Biochemist: The starting design is a 63-residue minibinder against an HXXEE domain-containing protein from Actinomycetes.

The target is: MTDCDRAWALTAMLLGIHQSEEVAISMAAWLDRVGSTGFPRLDAHIRPNPLAGEDIRVRAGVIAAQAGLVWLAYRLTRRSATATRWVTSALVIGWAAAFCMHITVSVRTRSFMPGTATSILPGLPGAFIVFRKIWTLTR

The binder starts as: NPKTLAALVATIFLDELPYLIGFLLDIKNGGSDDEEEIEEEMEAVKEMEEAAIEEVAEAAKDL

Backbone model:
Amino acid sequence: MTDCDRAWALTAMLLGIHQSEEVAISMAAWLDRVGSTGFPRLDAHIRPNPLAGEDIRVRAGVIAAQAGLVWLAYRLTRRSATATRWVTSALVIGWAAAFCMHITVSVRTRSFMPGTATSILPGLPGAFIVFRKIWTLTR
Amino acid sequence: NPKTLAALVATIFLDELPYLIGFLLDIKNGGSDDEEEIEEEMEAVKEMEEAAIEEVAEAAKDL
Repeated sequence: MTDCDRAWALTAMLLGIHQSEEVAISMAAWLDRVGSTGFPRLDAHIRPNPLAGEDIRVRAGVIAAQAGLVWLAYRLTRRSATATRWVTSALVIGWAAAFCMHITVSVRTRSFMPGTATSILPGLPGAFIVFRKIWTLTR
Repeated sequence: NPKTLAALVATIFLDELPYLIGFLLDIKNGGSDDEEEIEEEMEAVKEMEEAAIEEVAEAAKDL
């Protein structure tokens, strides 16, 4: 297993743990209970989204498609330390931003937004650790 | 190809990217709720996602 393979494995685990919470818990059902995230544009993006919906089979299908895209990105970059570093870093940074969003919304609504538990643990601490490991492994 | 890799990252985010864009624009605009502005922004995000998916699909044909 190469160092690029390890960087991808850590990235995929971080993302997968969080996406699993979003499969398990419906964002739409939560939003209906609280009424609004307090952020109008965020509300507008959540309401029509199939991943947010109440049908767990649809959510699982979307997450499965996501896993396929991660696999494709891995296959295209695994032989390049530079490509691996930038792609996995972009993904970790993007998910770290998502973790911040989940926590912020949970605080604002005084309710647990789906995805918040895994935004806290391994969540932001995990993202920091993985980001540092990526840059060590792809040096 | 950097364009292909950028498109892959965008498509891997799936729903989280639109959520993040909406969230960040709400912070930038102070939570403004101009419905017409919001719909234009959502359409732009949808077009971006479709373009990224198309780029990834074209790249996959070469594998």

How does it sit?

Structural biologist: Its first helix lies along a largely hydrophobic target surface that includes Leu91, Trp95 and Met101. A loop leads into the second helix, which passes target Arg41 and His45. All structures and outcomes here come from comparing predicted complexes, not from measurement.

Biochemist: What happens in the first round, with binder leucine 14 to isoleucine?

Structural biologist: Predicted binding is improved, and this becomes the running best. The first-helix side chain itself loses most of its contact with target Gln66, but binder Asp15 gains a hydrogen bond to that residue, and binder Glu16 gains one to target His102. The benefit may come from how the neighbors settle.

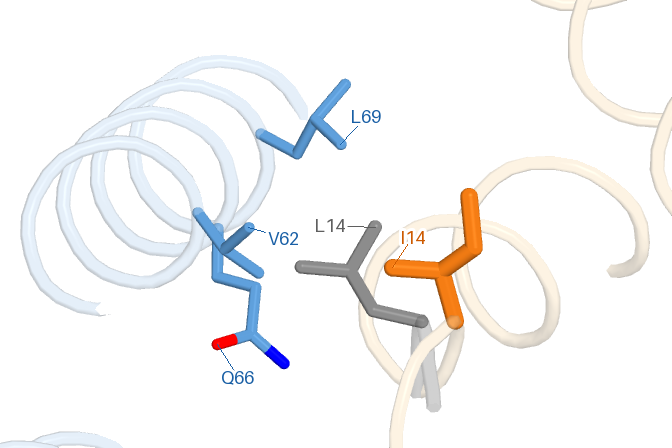
Leucine 14 to isoleucine near target Gln66 and Leu69, with the old side chain gray, the new one orange and target residues blue. Throughout, dashed lines are the polar contacts of just the one model drawn; the text goes by what most predictions agree on, which may be fewer bonds.

Biochemist: And adding threonine 11 to isoleucine with glutamate 16 to aspartate?

Structural biologist: Computed binding goes down sharply. Ile11 makes fuller contact with target Leu69, but Asp16 loses the hydrogen bonds to target His18 and His102 while staying near the target's negative Glu22. The shorter acid probably keeps the repulsion without the compensating bonds, though the two mutations aren't separated.

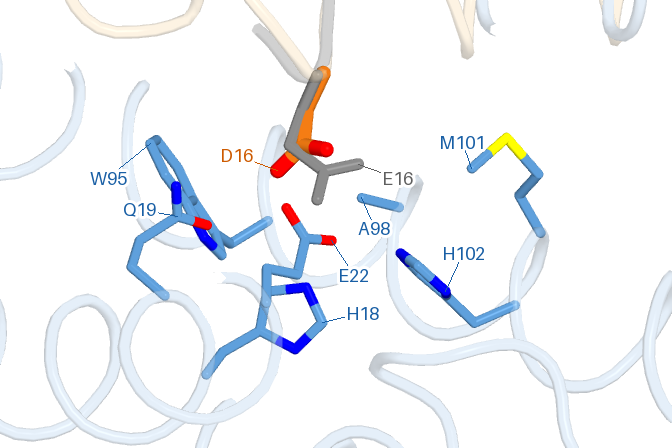
Glutamate 16 to aspartate, with target His18, Glu22 and His102.

Biochemist: What about leucine 5 to phenylalanine with glycine 31 to leucine?

Structural biologist: The modelled interaction gets stronger, and both are carried forward. Early in the first helix, Phe5 keeps leucine's contact with target Val87 and adds Thr77 and Ala83. In the loop, Leu31 covers target Phe39 and Pro40, where glycine only grazed the proline. Either added hydrophobic surface could be responsible.

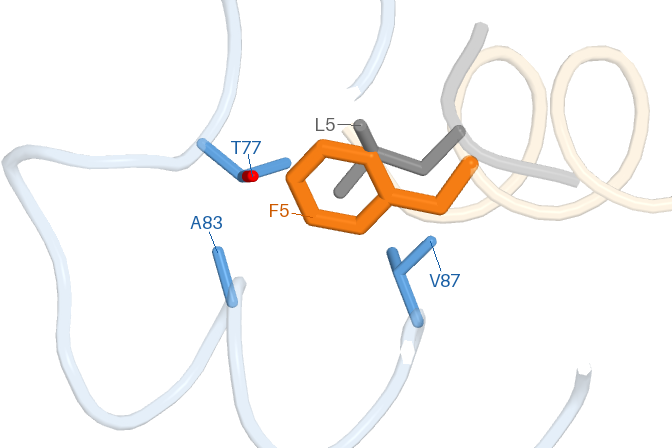
Leucine 5 to phenylalanine, with target Thr77, Ala83 and Val87.

Biochemist: How does aspartate 26 to serine fare?

Structural biologist: It ranks lower than the running best. Asp26, late in the first helix, forms a salt bridge with target Arg41 and hydrogen bonds to the target backbone at Arg41 and Leu42. Of these, serine keeps only the Arg41 backbone bond, suggesting that the carboxylate's charge and reach matter.

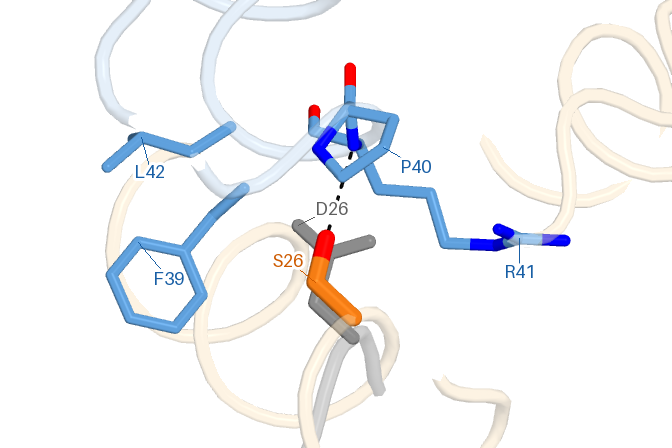
Aspartate 26 to serine, beside target Phe39, Pro40, Arg41 and Leu42.

Biochemist: And threonine 11 to tryptophan?

Structural biologist: Predicted binding is greatly reduced. In the running best, Thr11 rests against target Leu69, which the much larger tryptophan hardly meets. Binder Glu16 also loses its bond to target His102. The ring may fit poorly here, but the contacts don't fully explain so large a drop.

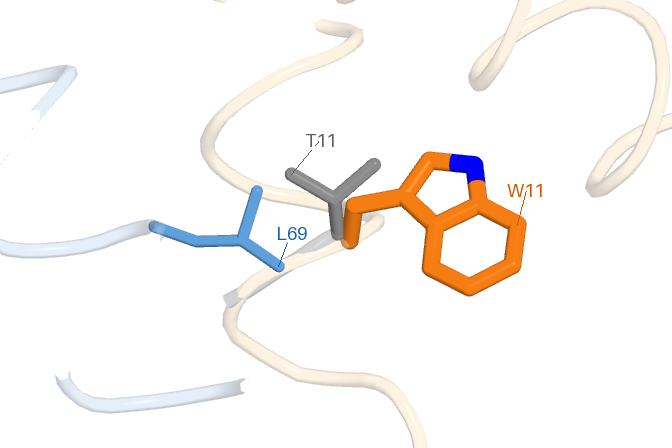
Threonine 11 to tryptophan, beside target Leu69.

Biochemist: What does phenylalanine 23 to valine do?

Structural biologist: Predicted binding is essentially unchanged, so Phe23 stays. Valine keeps this first-helix position's contacts with target Phe39 and Met101 and trades Thr104 for Leu42. A smaller hydrophobic group apparently serves about as well as the ring.

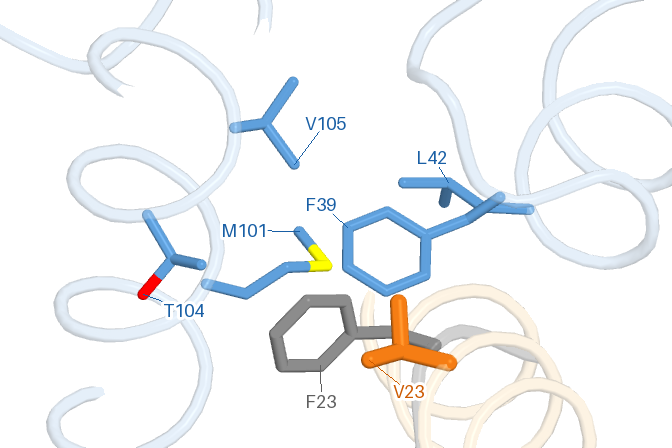
Phenylalanine 23 to valine, among target Phe39, Leu42, Met101 and Thr104.

Biochemist: And phenylalanine 13 to methionine?

Structural biologist: That ranks higher and joins the running best. In the middle of the first helix, Met13 still lies against target Gly94 and Trp95, though no longer Ala98. Binder Glu16 loses its bond to target His102, so that bond appears dispensable. A flexible chain may fit more comfortably than a rigid ring, but no new contact explains the gain.

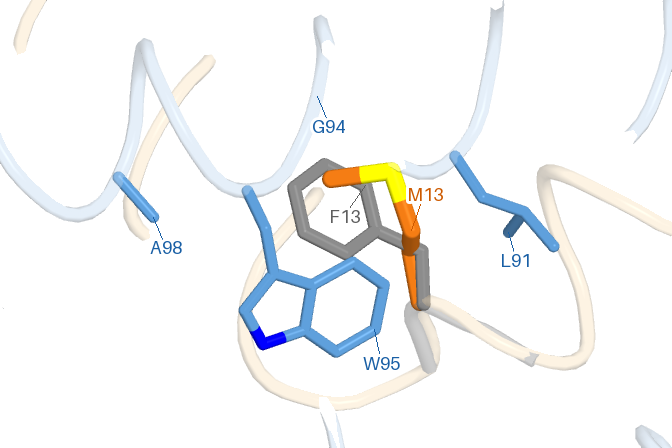
Phenylalanine 13 to methionine, with target Gly94, Trp95 and Ala98.

Biochemist: What comes of leucine 31 to serine with alanine 59 to isoleucine?

Structural biologist: The pair is predicted to weaken binding. Ser31 keeps target Pro40 but loses Phe39. Ile59, late in the second helix, gains contact with target Leu76, while nearby binder residues lose contacts with target Leu72 and Arg75. The cost could arise at either site.

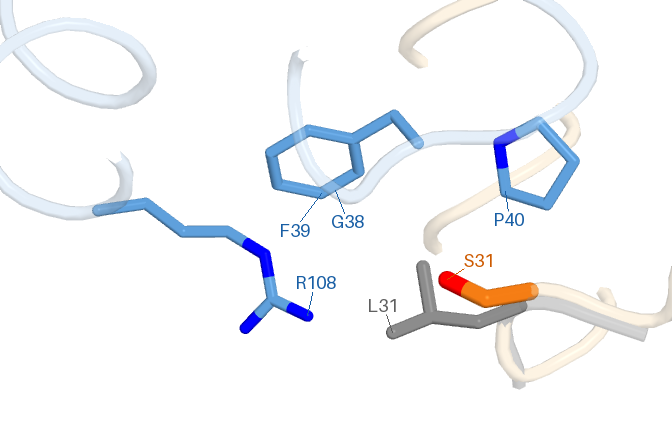
Leucine 31 to serine, near target Phe39 and Pro40.

Biochemist: And leucine 8 to tyrosine with valine 45 to leucine?

Structural biologist: Computed binding goes down. Tyr8 keeps target Ala73 and Leu76 and also reaches Thr77 and Val87, while Leu45 in the second helix largely loses valine's contact with target His45. Touching more of the target doesn't guarantee a better fit, though neither mutation can be blamed alone.

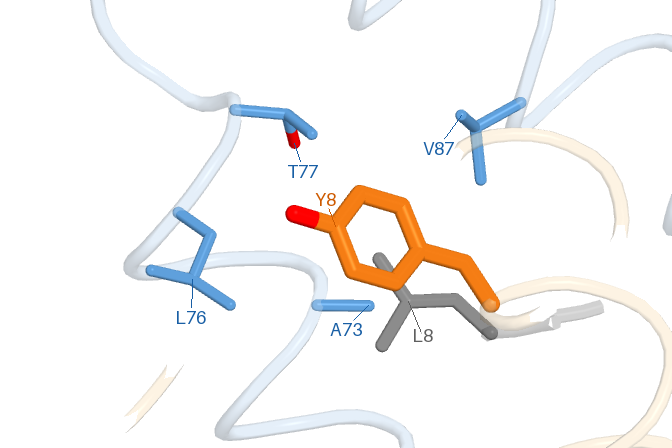
Leucine 8 to tyrosine, with target Ala73, Leu76, Thr77 and Val87.

Biochemist: How about isoleucine 38 to glutamate?

Structural biologist: The modelled interaction gets much weaker. Both side chains lie against target Arg41 from the second helix, so the contacts offer little explanation. Glutamate gains no salt bridge, and binder Asp26, Glu37 and Glu41 already pair with that arginine. Perhaps another acid crowds like charges together while removing hydrophobic support.

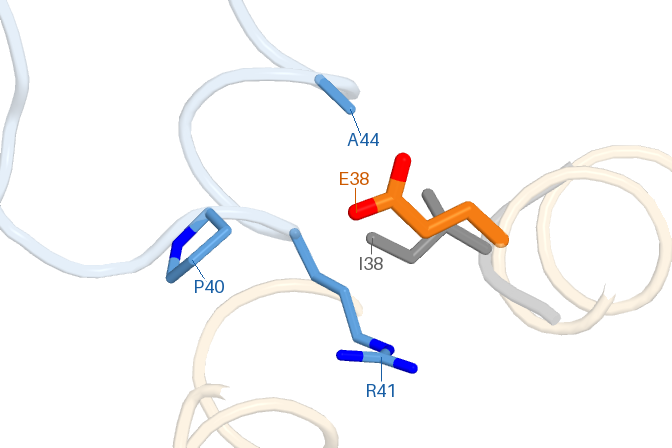
Isoleucine 38 to glutamate, near target Pro40, Arg41 and Ala44.

Biochemist: What about glutamate 16 to phenylalanine with leucine 20 to histidine?

Structural biologist: That design ranks far lower. Phe16 gives up the hydrogen bond to target His18 and lies against Gln66, Val70 and Trp95. His20 puts a polar ring on a hydrophobic patch and loses leucine's contact with target Met101. Binder Asp15 also loses its bond to target Gln19, suggesting that the pair reseats the first helix.

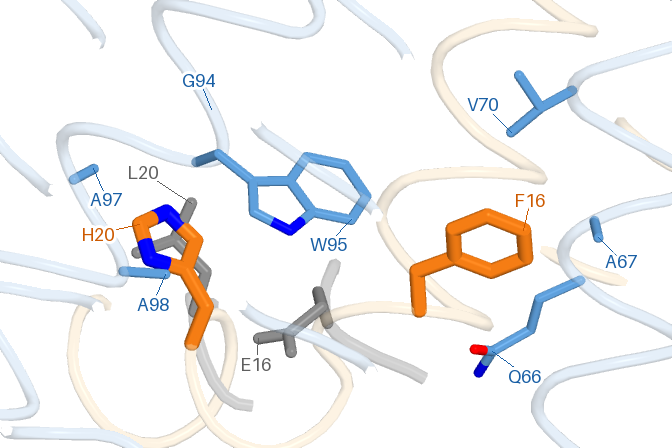
Glutamate 16 to phenylalanine and leucine 20 to histidine, with the old binder laid onto the new pose near target Gln66, Trp95 and Ala97.

Biochemist: And leucine 20 to lysine with leucine 31 to methionine?

Structural biologist: Predicted binding is reduced by a wide margin. Lys20 exchanges target Ala97 and Met101 for Gly94 and Ala98, and binder Glu16 loses its bond to target His18. Met31 keeps leucine's contacts and adds target Arg108. A charge on a nonpolar surface is the likelier cause, though this round doesn't isolate it.

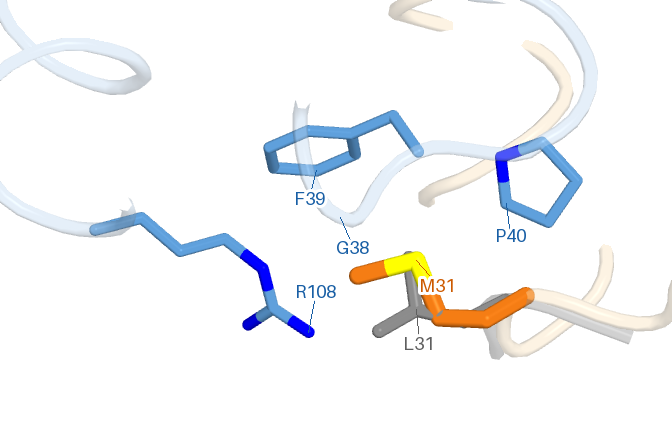
Leucine 31 to methionine, with target Phe39, Pro40 and Arg108.

Biochemist: What follows from glycine 22 to lysine with glutamate 41 to proline?

Structural biologist: It ranks far lower, and the binder can't be placed reliably, so its new contacts are unknown. Previously, Gly22 sat near target Arg41 and binder Glu41 formed a salt bridge with it. Lysine could repel that arginine, while proline removes the acid and may disrupt the second helix.

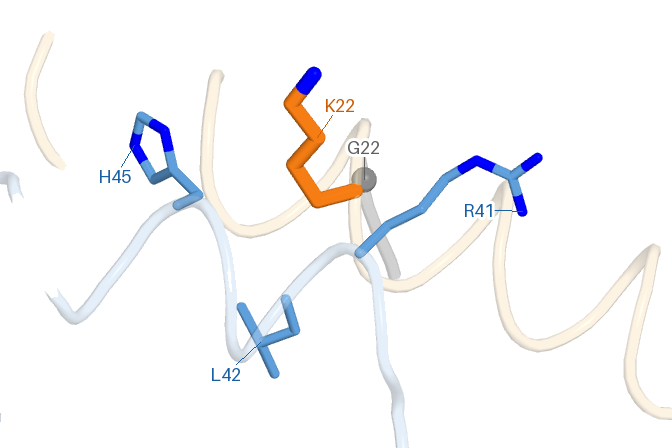
Glycine 22 to lysine, with target Arg41, Leu42 and His45.

Biochemist: And serine 32 to glutamine together with isoleucine 38 to glutamate?

Structural biologist: Computed binding goes down steeply, with a pose too uncertain to read. In the running best, the loop backbone at Ser32 hydrogen-bonds to target Arg41, and Ile38 leans on the same residue. Glu38 was very costly alone, so the glutamine needn't be at fault.

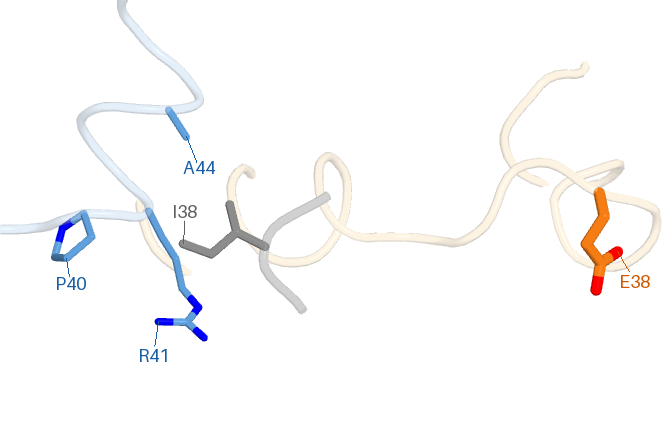
Isoleucine 38 to glutamate, with the variant laid onto the earlier design's pose near target Pro40, Arg41 and Ala44.

Biochemist: How does methionine 13 to glutamine fare with aspartate 26 to serine?

Structural biologist: Together they are predicted to weaken binding greatly. Ser26 again loses the salt bridge to target Arg41 and the backbone bond to Leu42. Gln13 hydrogen-bonds to the backbone of target Leu91 but leaves Gly94. Serine alone cost less in an earlier design, which hints that a polar amide suits position 13 poorly.

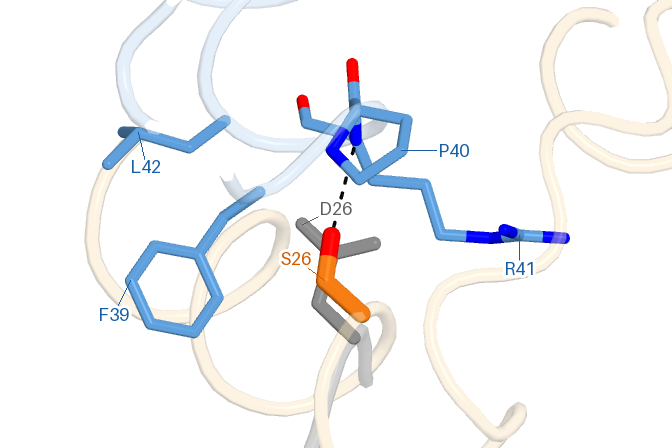
Aspartate 26 to serine, with target Phe39, Arg41 and Leu42.

Biochemist: What about glycine 22 to tyrosine?

Structural biologist: The modelled interaction gets weaker. Tyrosine reaches from the first helix to target Arg41 and His45, which glycine only brushed, but binder Met42 and Val45 lose their hold on that histidine. The ring seems to displace the second helix's contacts.

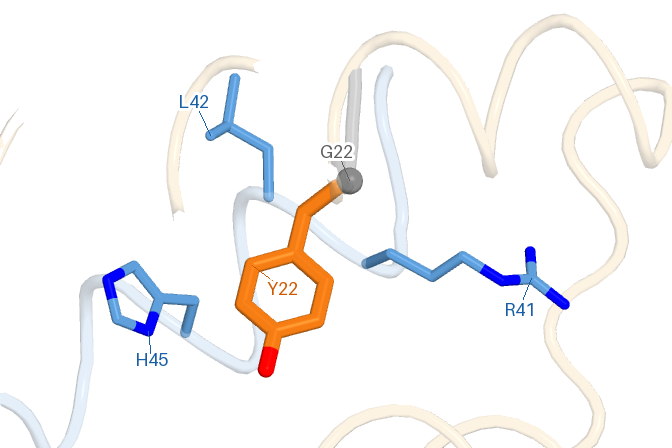
Glycine 22 to tyrosine, beside target Arg41, Leu42 and His45.

Biochemist: And tyrosine 19 to histidine?

Structural biologist: Computed binding stays about level, and Tyr19 remains. Histidine preserves this first-helix position's contacts with target Leu42, His45, Ile46 and Met101 and adds a hydrogen bond to Asn49. Either ring appears to fill the site, and the extra bond brings no clear benefit.

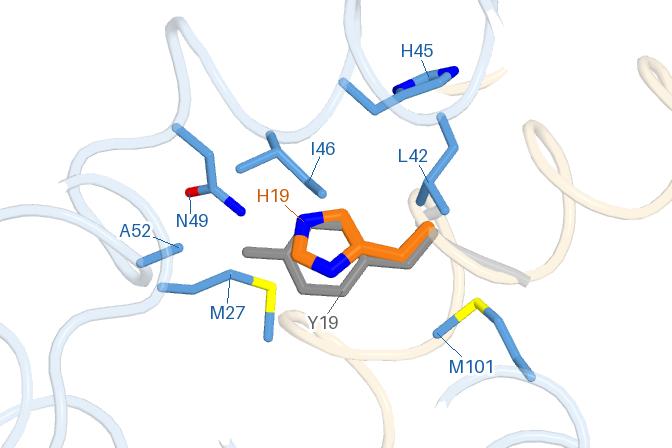
Tyrosine 19 to histidine, among target Leu42, His45, Ile46, Asn49 and Met101.

Biochemist: What does glutamate 41 to asparagine do?

Structural biologist: Predicted binding is sharply reduced. The shorter, neutral side chain loses the salt bridge to target Arg41, and binder Asn29, Ser32 and Ile38 lose their contacts with that arginine too. Glu41 probably holds it where the others can reach it.

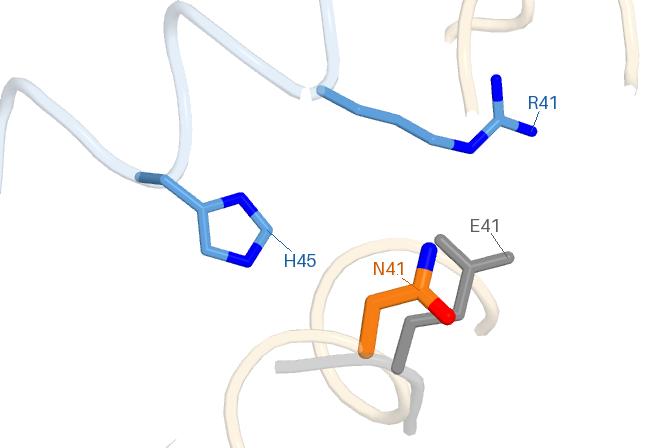
Glutamate 41 to asparagine, near target Arg41 and His45.

Biochemist: Which design comes out best overall?

Structural biologist: The one carrying leucine 5 to phenylalanine, phenylalanine 13 to methionine, leucine 14 to isoleucine and glycine 31 to leucine. It ranks far higher than the start, and its interface is confidently predicted.

Its sequence is: NPKTFAALVATIMIDELPYLIGFLLDIKNGLSDDEEEIEEEMEAVKEMEEAAIEEVAEAAKDL

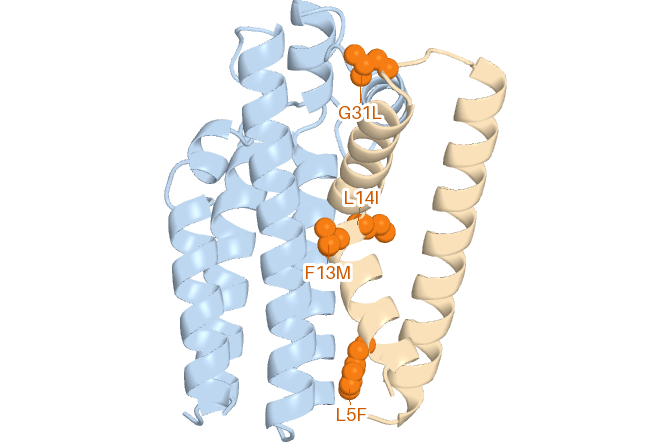
The whole final complex, with the target pale blue, the binder pale orange and side chains that differ from the start as orange spheres.

Biochemist: So what does this target want from a binder?

Structural biologist: The predictions favor surrounding target Arg41 with acids at binder positions 26 and 41 and a hydrophobic side chain at 38. Along the first helix, they favor methionine at 13, isoleucine at 14 and a nonpolar face for the target surface around Trp95 and Met101. Position 19 accepts tyrosine or histidine, and 23 accepts phenylalanine or valine.

Paired mutations suggest, less firmly, glutamate at 16 to reach target His18, leucine at 20, and sizable hydrophobic groups at 5 and 31. The predictions argue against bulk at 22, tryptophan at 11, another acid at 38, and giving up the salt bridges from 26 or 41 to target Arg41.